# Fitting a helical minibinder to a bacterial GGDEF domain

This site posed a problem of mixed chemistry: a patch of aromatic and aliphatic side chains lay beside acidic and basic ones, so a binder had to cover a greasy surface while accommodating the charges around it. The target was a bacterial GGDEF domain-containing protein, and the binder had 63 residues. All structures and binding effects here were computed rather than measured, and could be mistaken.

Target sequence: MPMKGGAGVKKLESKFQGSMEAGFGRILNRDLFLFLLDLEVKRAQRYQNFLCLMLLKIKQLSKDHNGEGLETCNRILSNLLMEEMRESDIIGSLELNKLVVLLPYADVKAGDHVKSRFGDALKYYEFKNRGFEITIDQVCFPVHGTNTMDLIKKALEAEST

Starting binder: MSEEQKELMEELRRIFMRYGMEPLPPKLRRLEYQIYVFIFEGDEESFREARRLIKELEKLMAQ

Backbone model:
């Protein structure tokens, strides 16, 4: 059974839902995230803006010593990412082991900086010791694709692109 | 998408075309996302909220 955080942490998470964030301050389900992503890609096409996607994949290496599951890992990872996201950024869960972050108005270089911040944030939790490995793959409009499906496909296929 | 979702998306598109604002200020950006979510939810209560917020967005963009 996973170790539960204190009651204060849970209350703070609930308190911040939907407050000052440009998106929602919560993890979007697959369908809603993809709906918003398509709208943002169309906006980027229309105004010739940049945007980036970060795909974070959770690989379960083995059961950990403490019995933590993939759901707990997803929640912890989501919270770490949300603390590093900008007001305009959106986060969704495509699958329990795949989190995706949309960065509107981010070119490749801006995306590199965010990826580095995410990587640093992951160090605050011992994922590998708990049986999980996290990879972060970045794809950017328009460099890596010019429509929604191409971007998602490349993100899912990426191993360090 | 349903016909109501298409009509609401088209109304929003017309507002953006009329006022020509890009990028939207943060307050308007948040309002835009909320409208999209209500359109996506697609029930009658959500559509009523979407219509209300679209009017608020247009009012703010016209200032």
């Amino acid at each position: 059974m996973p170790m539960k955080g204190g009651a204060g942490v849970k209350k703070l998470e609930s308190k911040f839902q939907g407050s000052m964030e440009a998106g929602f301050g919560r993890i979007l389900n697959r369908d809603l995230f993809l709906f918003l992503l398509d709208l943002e890609v169309k906006r980027a096409q229309r105004y010739q803006n940049f945007l980036c996607l970060m795909l974070l994949k959770i690989k379960q290496l083995s059961k950990d010593h403490n019995g933590e599951g993939l759901e707990t890992c997803n929640r912890i990872l989501s919270n770490l990412l949300m603390e590093e996201m900008r007001e305009s950024d959106i986060i969704g869960s495509l699958e329990l082991n795949k989190l995706v972050v949309l960065l509107p108005y981010a070119d490749v270089k801006a995306g590199d900086h965010v990826k580095s911040r995410f990587g640093d944030a992951l160090k605050y939790y011992e994922f590998k010791n708990r049986g999980f490995e996290i990879t972060i793959d970045q794809v950017c409009f328009p460099v890596h694709g010019t429509n929604t499906m191409d971007l998602i496909k490349k993100a899912l296929e990426a191993e360090s692109t | 998408m349903s016909e109501e979702q298409k009509e609401l998306m088209e109304e929003l598109r017309r507002i953006f075309m009329r006022y020509g604002m890009e990028p939207l200020p943060p307050k308007l950006r948040r309002l835009e996302y909320q409208i999209y979510v209500f359109i996506f939810e697609g029930d009658e209560e959500s559509f009523r909220e979407a219509r209300r917020l679209i009017k608020e967005l247009e009012k703010l963009m016209a200032q």

The binder's second helix lay across target Phe24, Leu32, Phe35, Leu36 and Leu39, while the preceding loop reached target Tyr47, Asn49 and Tyr105. Every mutation was in the binder, and each mutant was compared with the parent, meaning the best design up to that point.

## 1. Tyr33Glu

Tyr33, on the second helix, lay against target Phe24, Glu40 and Ile90 and hydrogen-bonded to that glutamate. With Tyr33Glu introduced, the predicted verdict was severe impairment, and the parent stayed.

The mutant could not be placed reliably on the target. Removing a ring from hydrophobic surroundings and bringing a carboxylate toward target Glu40 were both plausible causes.

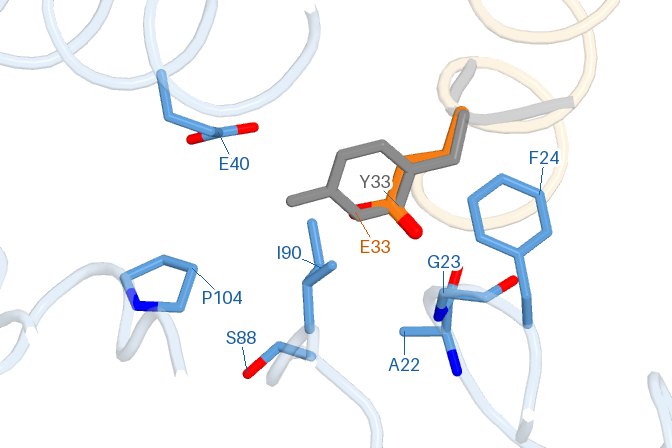
Tyr33Glu laid onto the parent's pose near target Phe24, Glu40 and Ile90, with the old side chain gray, the new one orange and target residues blue. Each close-up shows one of several predicted models, with close polar atoms joined by dashes; the text goes by what most predictions agree on, which may be fewer bonds.

## 2. Val37Ala

One turn along, Val37 touched target Phe24 and Leu32. Val37Ala appeared to boost predicted binding greatly, and the mutant became the parent.

Ala37 met target Phe16. Binder Tyr33 added a contact with target Leu36, binder Tyr36 reached target Phe35, and the backbone of binder Leu24 hydrogen-bonded to target Tyr105. Binder Met9 lost target Leu39, and binder Glu22 lost its salt bridge to target Arg43. The smaller side chain probably let the helix seat better.

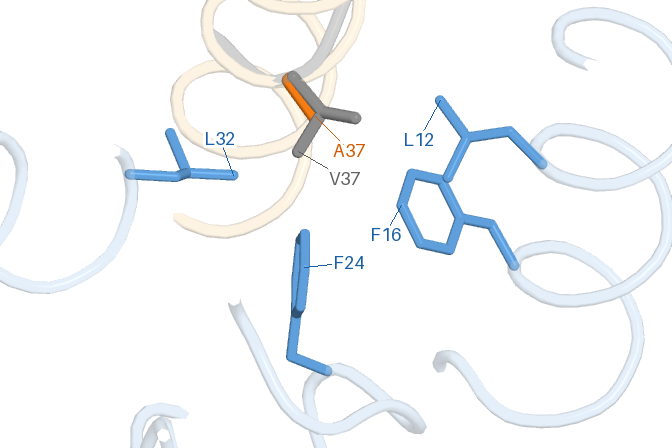
Val37Ala, with the old binder laid onto the new pose, among target Phe16, Phe24 and Leu32.

## 3. Tyr36Asn

Tyr36, also on the second helix, spanned target Phe35, Leu36 and Leu39. What Tyr36Asn did to modelled binding was weaken it, so it was dropped.

Asn36 kept only target Leu39. Binder Ala37 gained target Leu32, but binder Met17 and Tyr33 lost target Arg46 and Leu36, respectively. A short polar amide was presumably poor cover for this hydrophobic stretch.

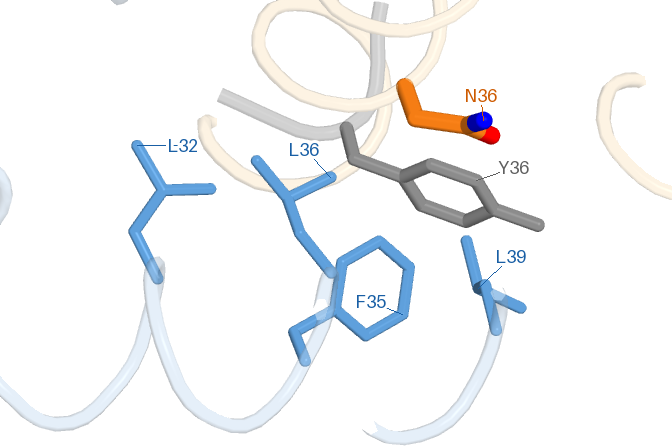
Tyr36Asn beside target Phe35, Leu36 and Leu39.

## 4. Phe16Met

The binder's Phe16, on the first helix, only grazed target Arg43. With Phe16Met, the binder was predicted to hold the target more tightly, and this became the parent.

Methionine made equally little contact, but the pose shifted and binder Gln34 came against target Phe24. Any benefit seemed indirect, since the local contacts did not explain it.

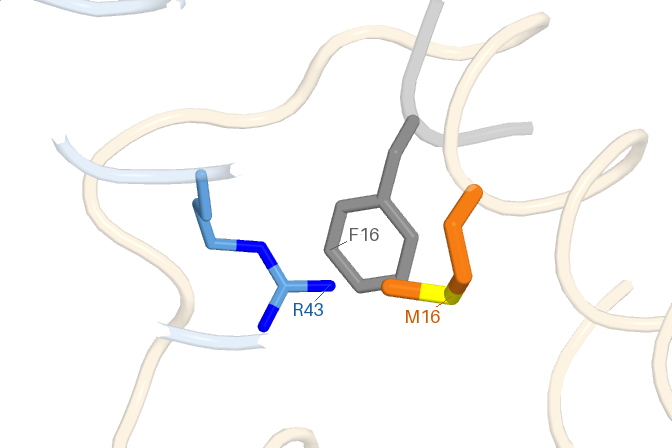
Phe16Met near target Arg43.

## 5. Tyr36Leu

Here leucine replaced the ring that covered target Phe35, Leu36 and Leu39. Of the two, the parent and Tyr36Leu, the better predicted binder was the parent, by a wide margin.

Leu36 touched target Leu32, Phe35 and Leu36 in a shifted pose. Binder Arg13 reached target Phe35 and paired with target Asp38, though close to the like charge of target Lys42, while binder Arg29 lost its hold on target Tyr105. Hydrophobicity alone seemed insufficient; tyrosine's length and shape may have set the helix's position.

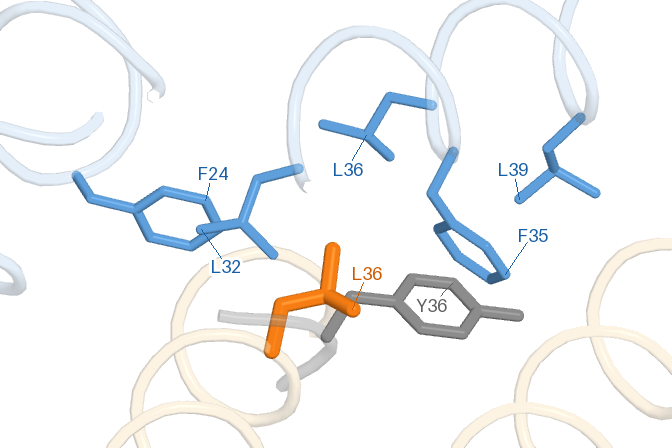
Tyr36Leu among target Leu32, Phe35, Leu36 and Leu39.

## 6. Leu24Ile/Asp43Thr

Both positions were in loops: the Leu24 side chain brushed target Tyr105, and Asp43 had no lasting target contact. Leu24Ile/Asp43Thr made for an essentially unchanged binder in the prediction, and the parent was kept.

Ile24 touched target Arg43 and made the backbone hydrogen bond to target Tyr105, while Thr43 stayed clear. The pose shifted, bringing binder Arg52 near target Lys15. Small gains and losses may have cancelled.

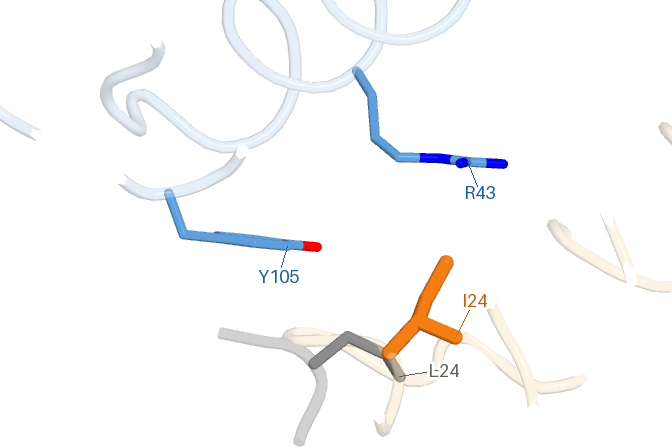
Leu24Ile beside target Arg43 and Tyr105.

## 7. Tyr33Phe

Tyr33Phe removed just the hydroxyl from a residue touching target Phe24, Leu36, Glu40 and Ile90 and hydrogen-bonding to the glutamate. The computed verdict was impairment, and tyrosine stayed.

Phe33 retained target Leu36, Glu40 and Ile90 but lost the hydrogen bond and target Phe24. Taken with the glutamate mutant, this suggested that the site favored a ring carrying a neutral hydrogen-bond donor.

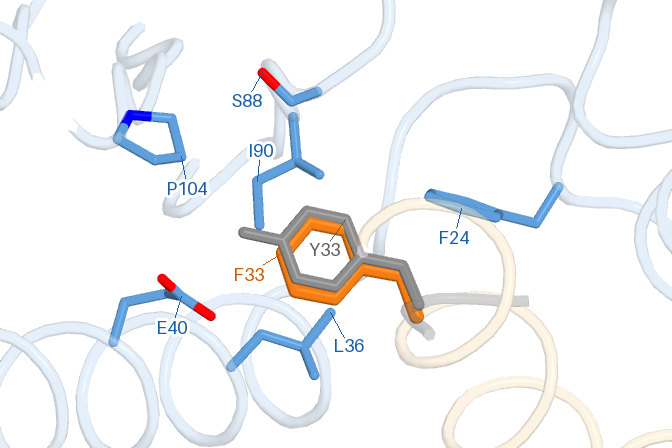
Tyr33Phe among target Phe24, Leu36, Glu40 and Ile90.

## 8. Glu22Asn/Arg29Leu

Loop residue Glu22 touched target Tyr47 and Tyr105 and hydrogen-bonded to target Asn49 and Tyr105. Arg29, on the second helix, formed a salt bridge with target Glu40 and touched and hydrogen-bonded to target Tyr105, but sat near target Arg43. Glu22Asn/Arg29Leu appeared to boost predicted binding, and both mutations were carried forward.

Asn22 kept target Tyr47 and the bond to Asn49, while Leu29 nestled against target Ser88 and Pro104. New packing and relief of charge repulsion may have outweighed the lost polar bonds, though neither mutation could be credited alone.

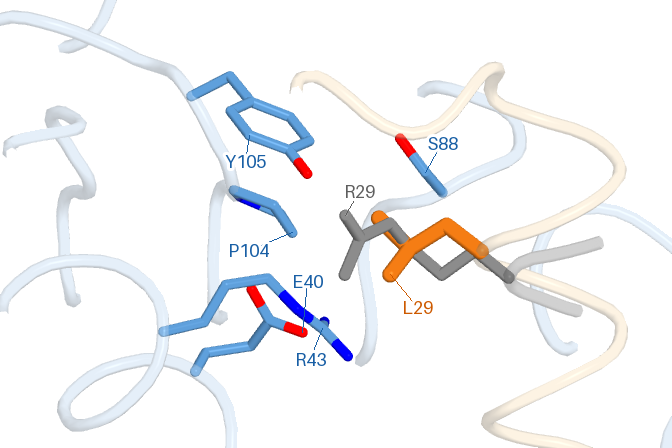
Arg29Leu near target Glu40, Arg43, Ser88, Pro104 and Tyr105.

## 9. Arg30Leu

Next along the helix, Arg30 lay against target Glu21 and Glu87, forming a salt bridge with the latter. What Arg30Leu did to expected binding was leave it about as it was, so the parent stood.

Leu30 contacted target Gly23, Phe24, Glu87 and Ser88. Nonpolar packing apparently made up for the ion pair.

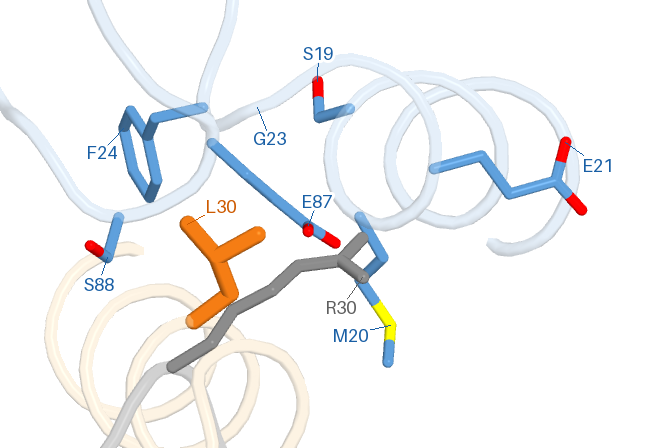
Arg30Leu near target Glu21, Gly23, Phe24, Glu87 and Ser88.

## 10. Arg30Met/Gln34Met

These mutations replaced Arg30, with its salt bridge to target Glu87, and Gln34, which rested on target Phe24 a turn away. Arg30Met/Gln34Met was predicted to bind far more loosely and was discarded.

No dependable pose emerged, so there were no contacts to interpret. This mutant alone could not show which change mattered.

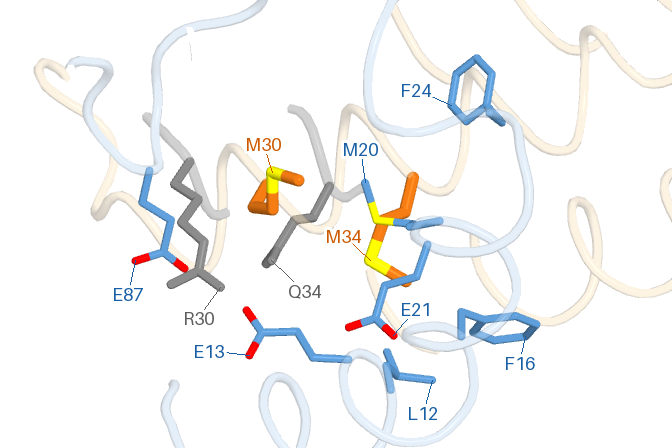
Arg30Met/Gln34Met near target Phe16, Glu21, Phe24 and Glu87.

## 11. Glu41Phe

Glu41, late in the second helix, made only glancing contact with target Arg26. Between the parent and Glu41Phe, the better modelled binder was the parent, which was retained.

Phe41 found no stable partner. An unburied ring may have suited this polar edge poorly, but the contacts offered little explanation.

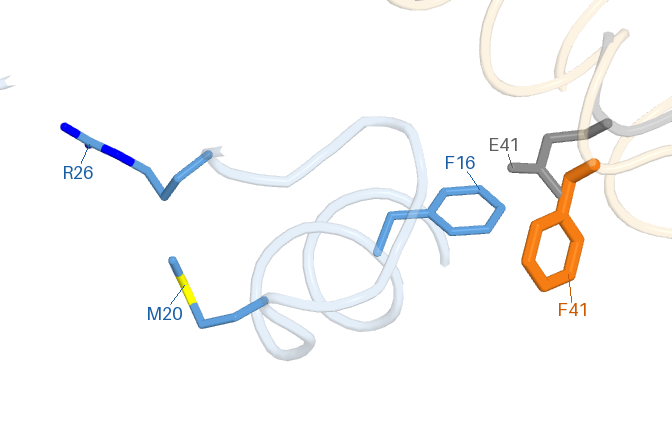
Glu41Phe near target Phe16, Met20 and Arg26.

## 12. Met17Gln/Glu45Leu

Met17, on the first helix, leaned on target Arg46, and Glu45, on the third, touched target Leu12. Met17Gln/Glu45Leu made for much the same predicted binding and was not adopted.

Gln17 only skimmed target Arg46, Leu45 made no persistent contact, and binder Phe38 lost target Phe16. These peripheral contacts seemed to contribute little.

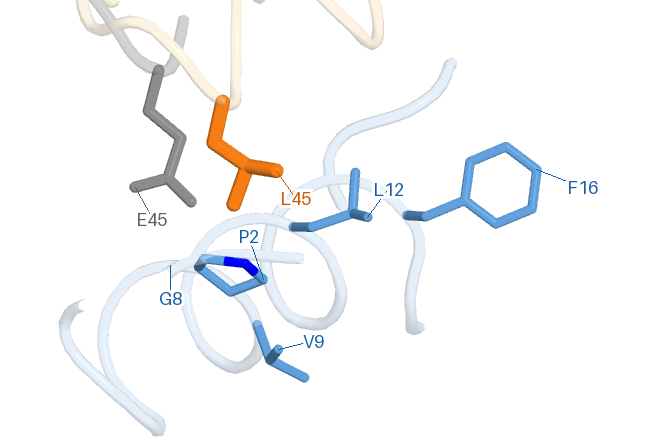
Glu45Leu near target Val9, Leu12 and Phe16.

## 13. Arg30Met

This time Arg30, the neighbor of target Glu21 and partner of Glu87, was changed alone. With Arg30Met introduced, the predicted verdict was no real change, and the parent remained.

Met30 lay against target Gly23, Phe24 and Ser88, apparently trading charge pairing for packing as leucine had. This pointed to Gln34Met, alone or in combination, as the cause of the earlier double mutant's large predicted loss.

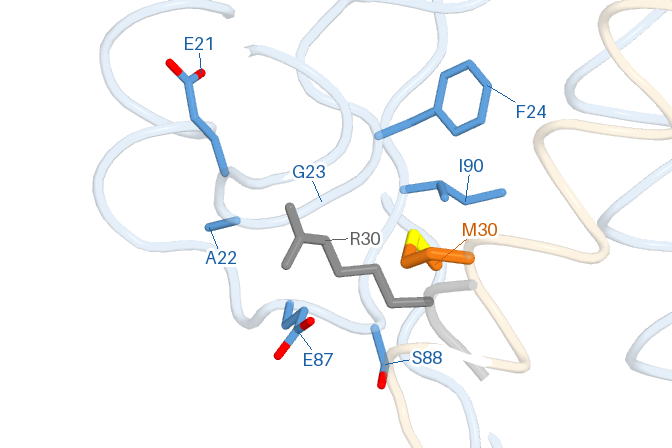
Arg30Met near target Gly23, Phe24, Glu87 and Ser88.

## 14. Asn22Gly

In the loop, Asn22 touched target Tyr47 and hydrogen-bonded to target Asn49. Asn22Gly appeared to compromise predicted binding, so asparagine stayed.

Gly22 lost both interactions and merely brushed target Tyr105, although binder Met21 picked up target Tyr47. The missing hydrogen bond, and perhaps a floppier loop, could account for the result.

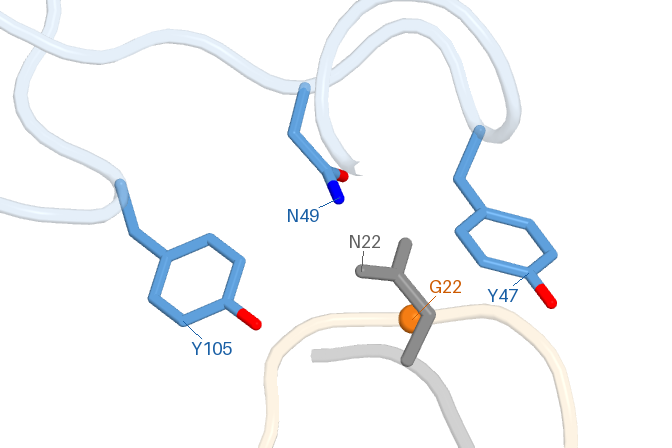
Asn22Gly beside target Tyr47, Asn49 and Tyr105.

## 15. Tyr36Phe/Glu45Met

Tyr36 covered target Phe35, Leu36 and Leu39, while Glu45 touched target Leu12. What Tyr36Phe/Glu45Met did to computed binding was weaken it sharply, and the parent was kept.

The pose shifted, taking Phe36 to target Leu28 and Leu32 and leaving Met45 scarcely touching target Gly8. Binder Met1 and Arg13 found new contacts, but the pairings of binder Leu29, Glu32 and Tyr33 with target Pro104, Arg43 and Glu40, respectively, were disrupted. Earlier results made position 36 the likelier cause, although Tyr36Phe was not tested alone and no hydrogen bond explained a need for its hydroxyl.

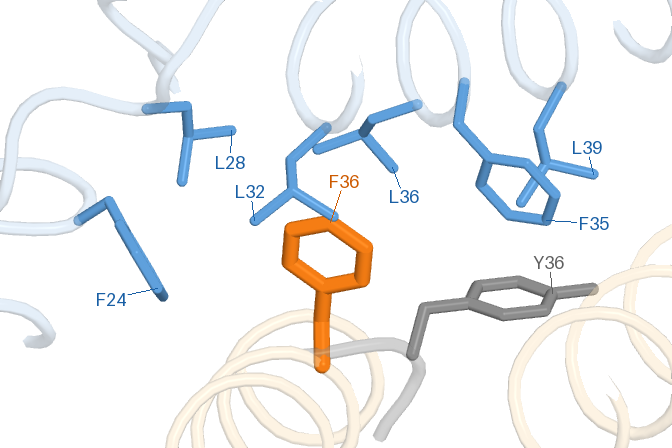
Tyr36Phe among target Leu28, Leu32, Phe35, Leu36 and Leu39.

## 16. Glu41Arg

Glu41Arg reversed the charge of a side chain that barely reached target Arg26. The mutant was predicted to bind about as well as the parent, which stayed.

Arg41 hydrogen-bonded to the backbone of target Glu21, and binder Arg30 gained target Phe24, while binder Phe38 lost target Phe16. Since either charge served and phenylalanine fared worse, polarity seemed to matter more than sign.

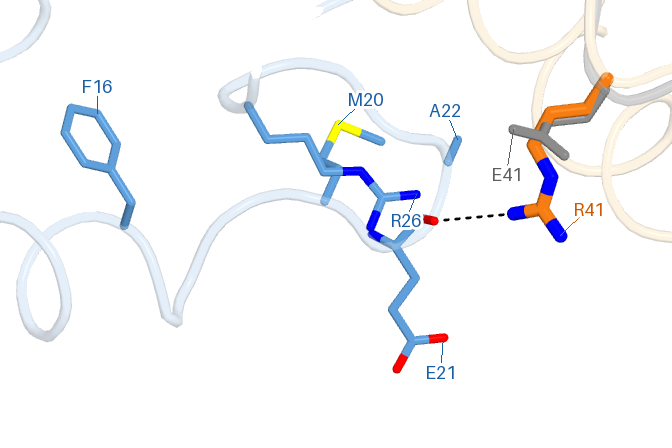
Glu41Arg near target Phe16, Glu21 and Arg26.

## What the target favored

The best design carried Phe16Met/Glu22Asn/Arg29Leu/Val37Ala. It had a confidently modelled interface and was predicted to bind far better than the starting design.

Final binder: MSEEQKELMEELRRIMMRYGMNPLPPKLLRLEYQIYAFIFEGDEESFREARRLIKELEKLMAQ

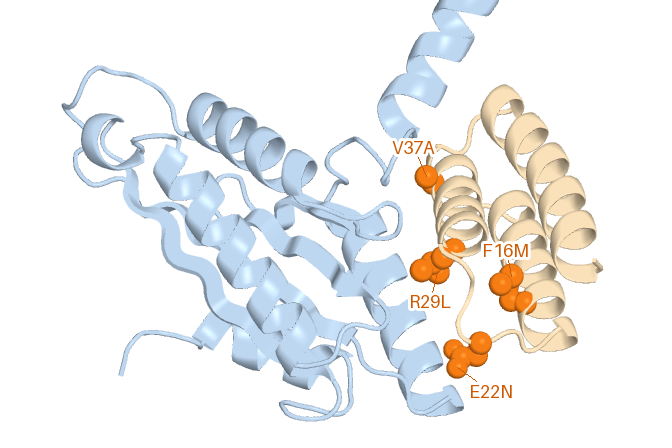
The final complex, with the target pale blue, the binder pale orange and side chains that differ from the start as orange spheres.

The predictions favored an interface carried by the binder's second helix: Tyr33 to combine packing with a hydrogen bond to target Glu40, Tyr36 to span target Phe35, Leu36 and Leu39, and a small alanine at 37 beside target Phe24. Binder Gln34 was best left against that same ring. Binder Phe40, on target Leu32 and Phe35, and the salt bridge from binder Glu32 to target Arg43 were present at start and finish but never varied.

Around this core, the predictions favored a hydrogen-bonding side chain at binder position 22 for target Asn49, with asparagine there accompanied by leucine at 29 against target Pro104. Methionine was preferred to phenylalanine at binder position 16, while position 30 accepted arginine, leucine or methionine, and 41 accepted either charge. They argued against replacing either central tyrosine, and against valine at 37, glycine at 22, phenylalanine at 41 and methionines at both 30 and 34.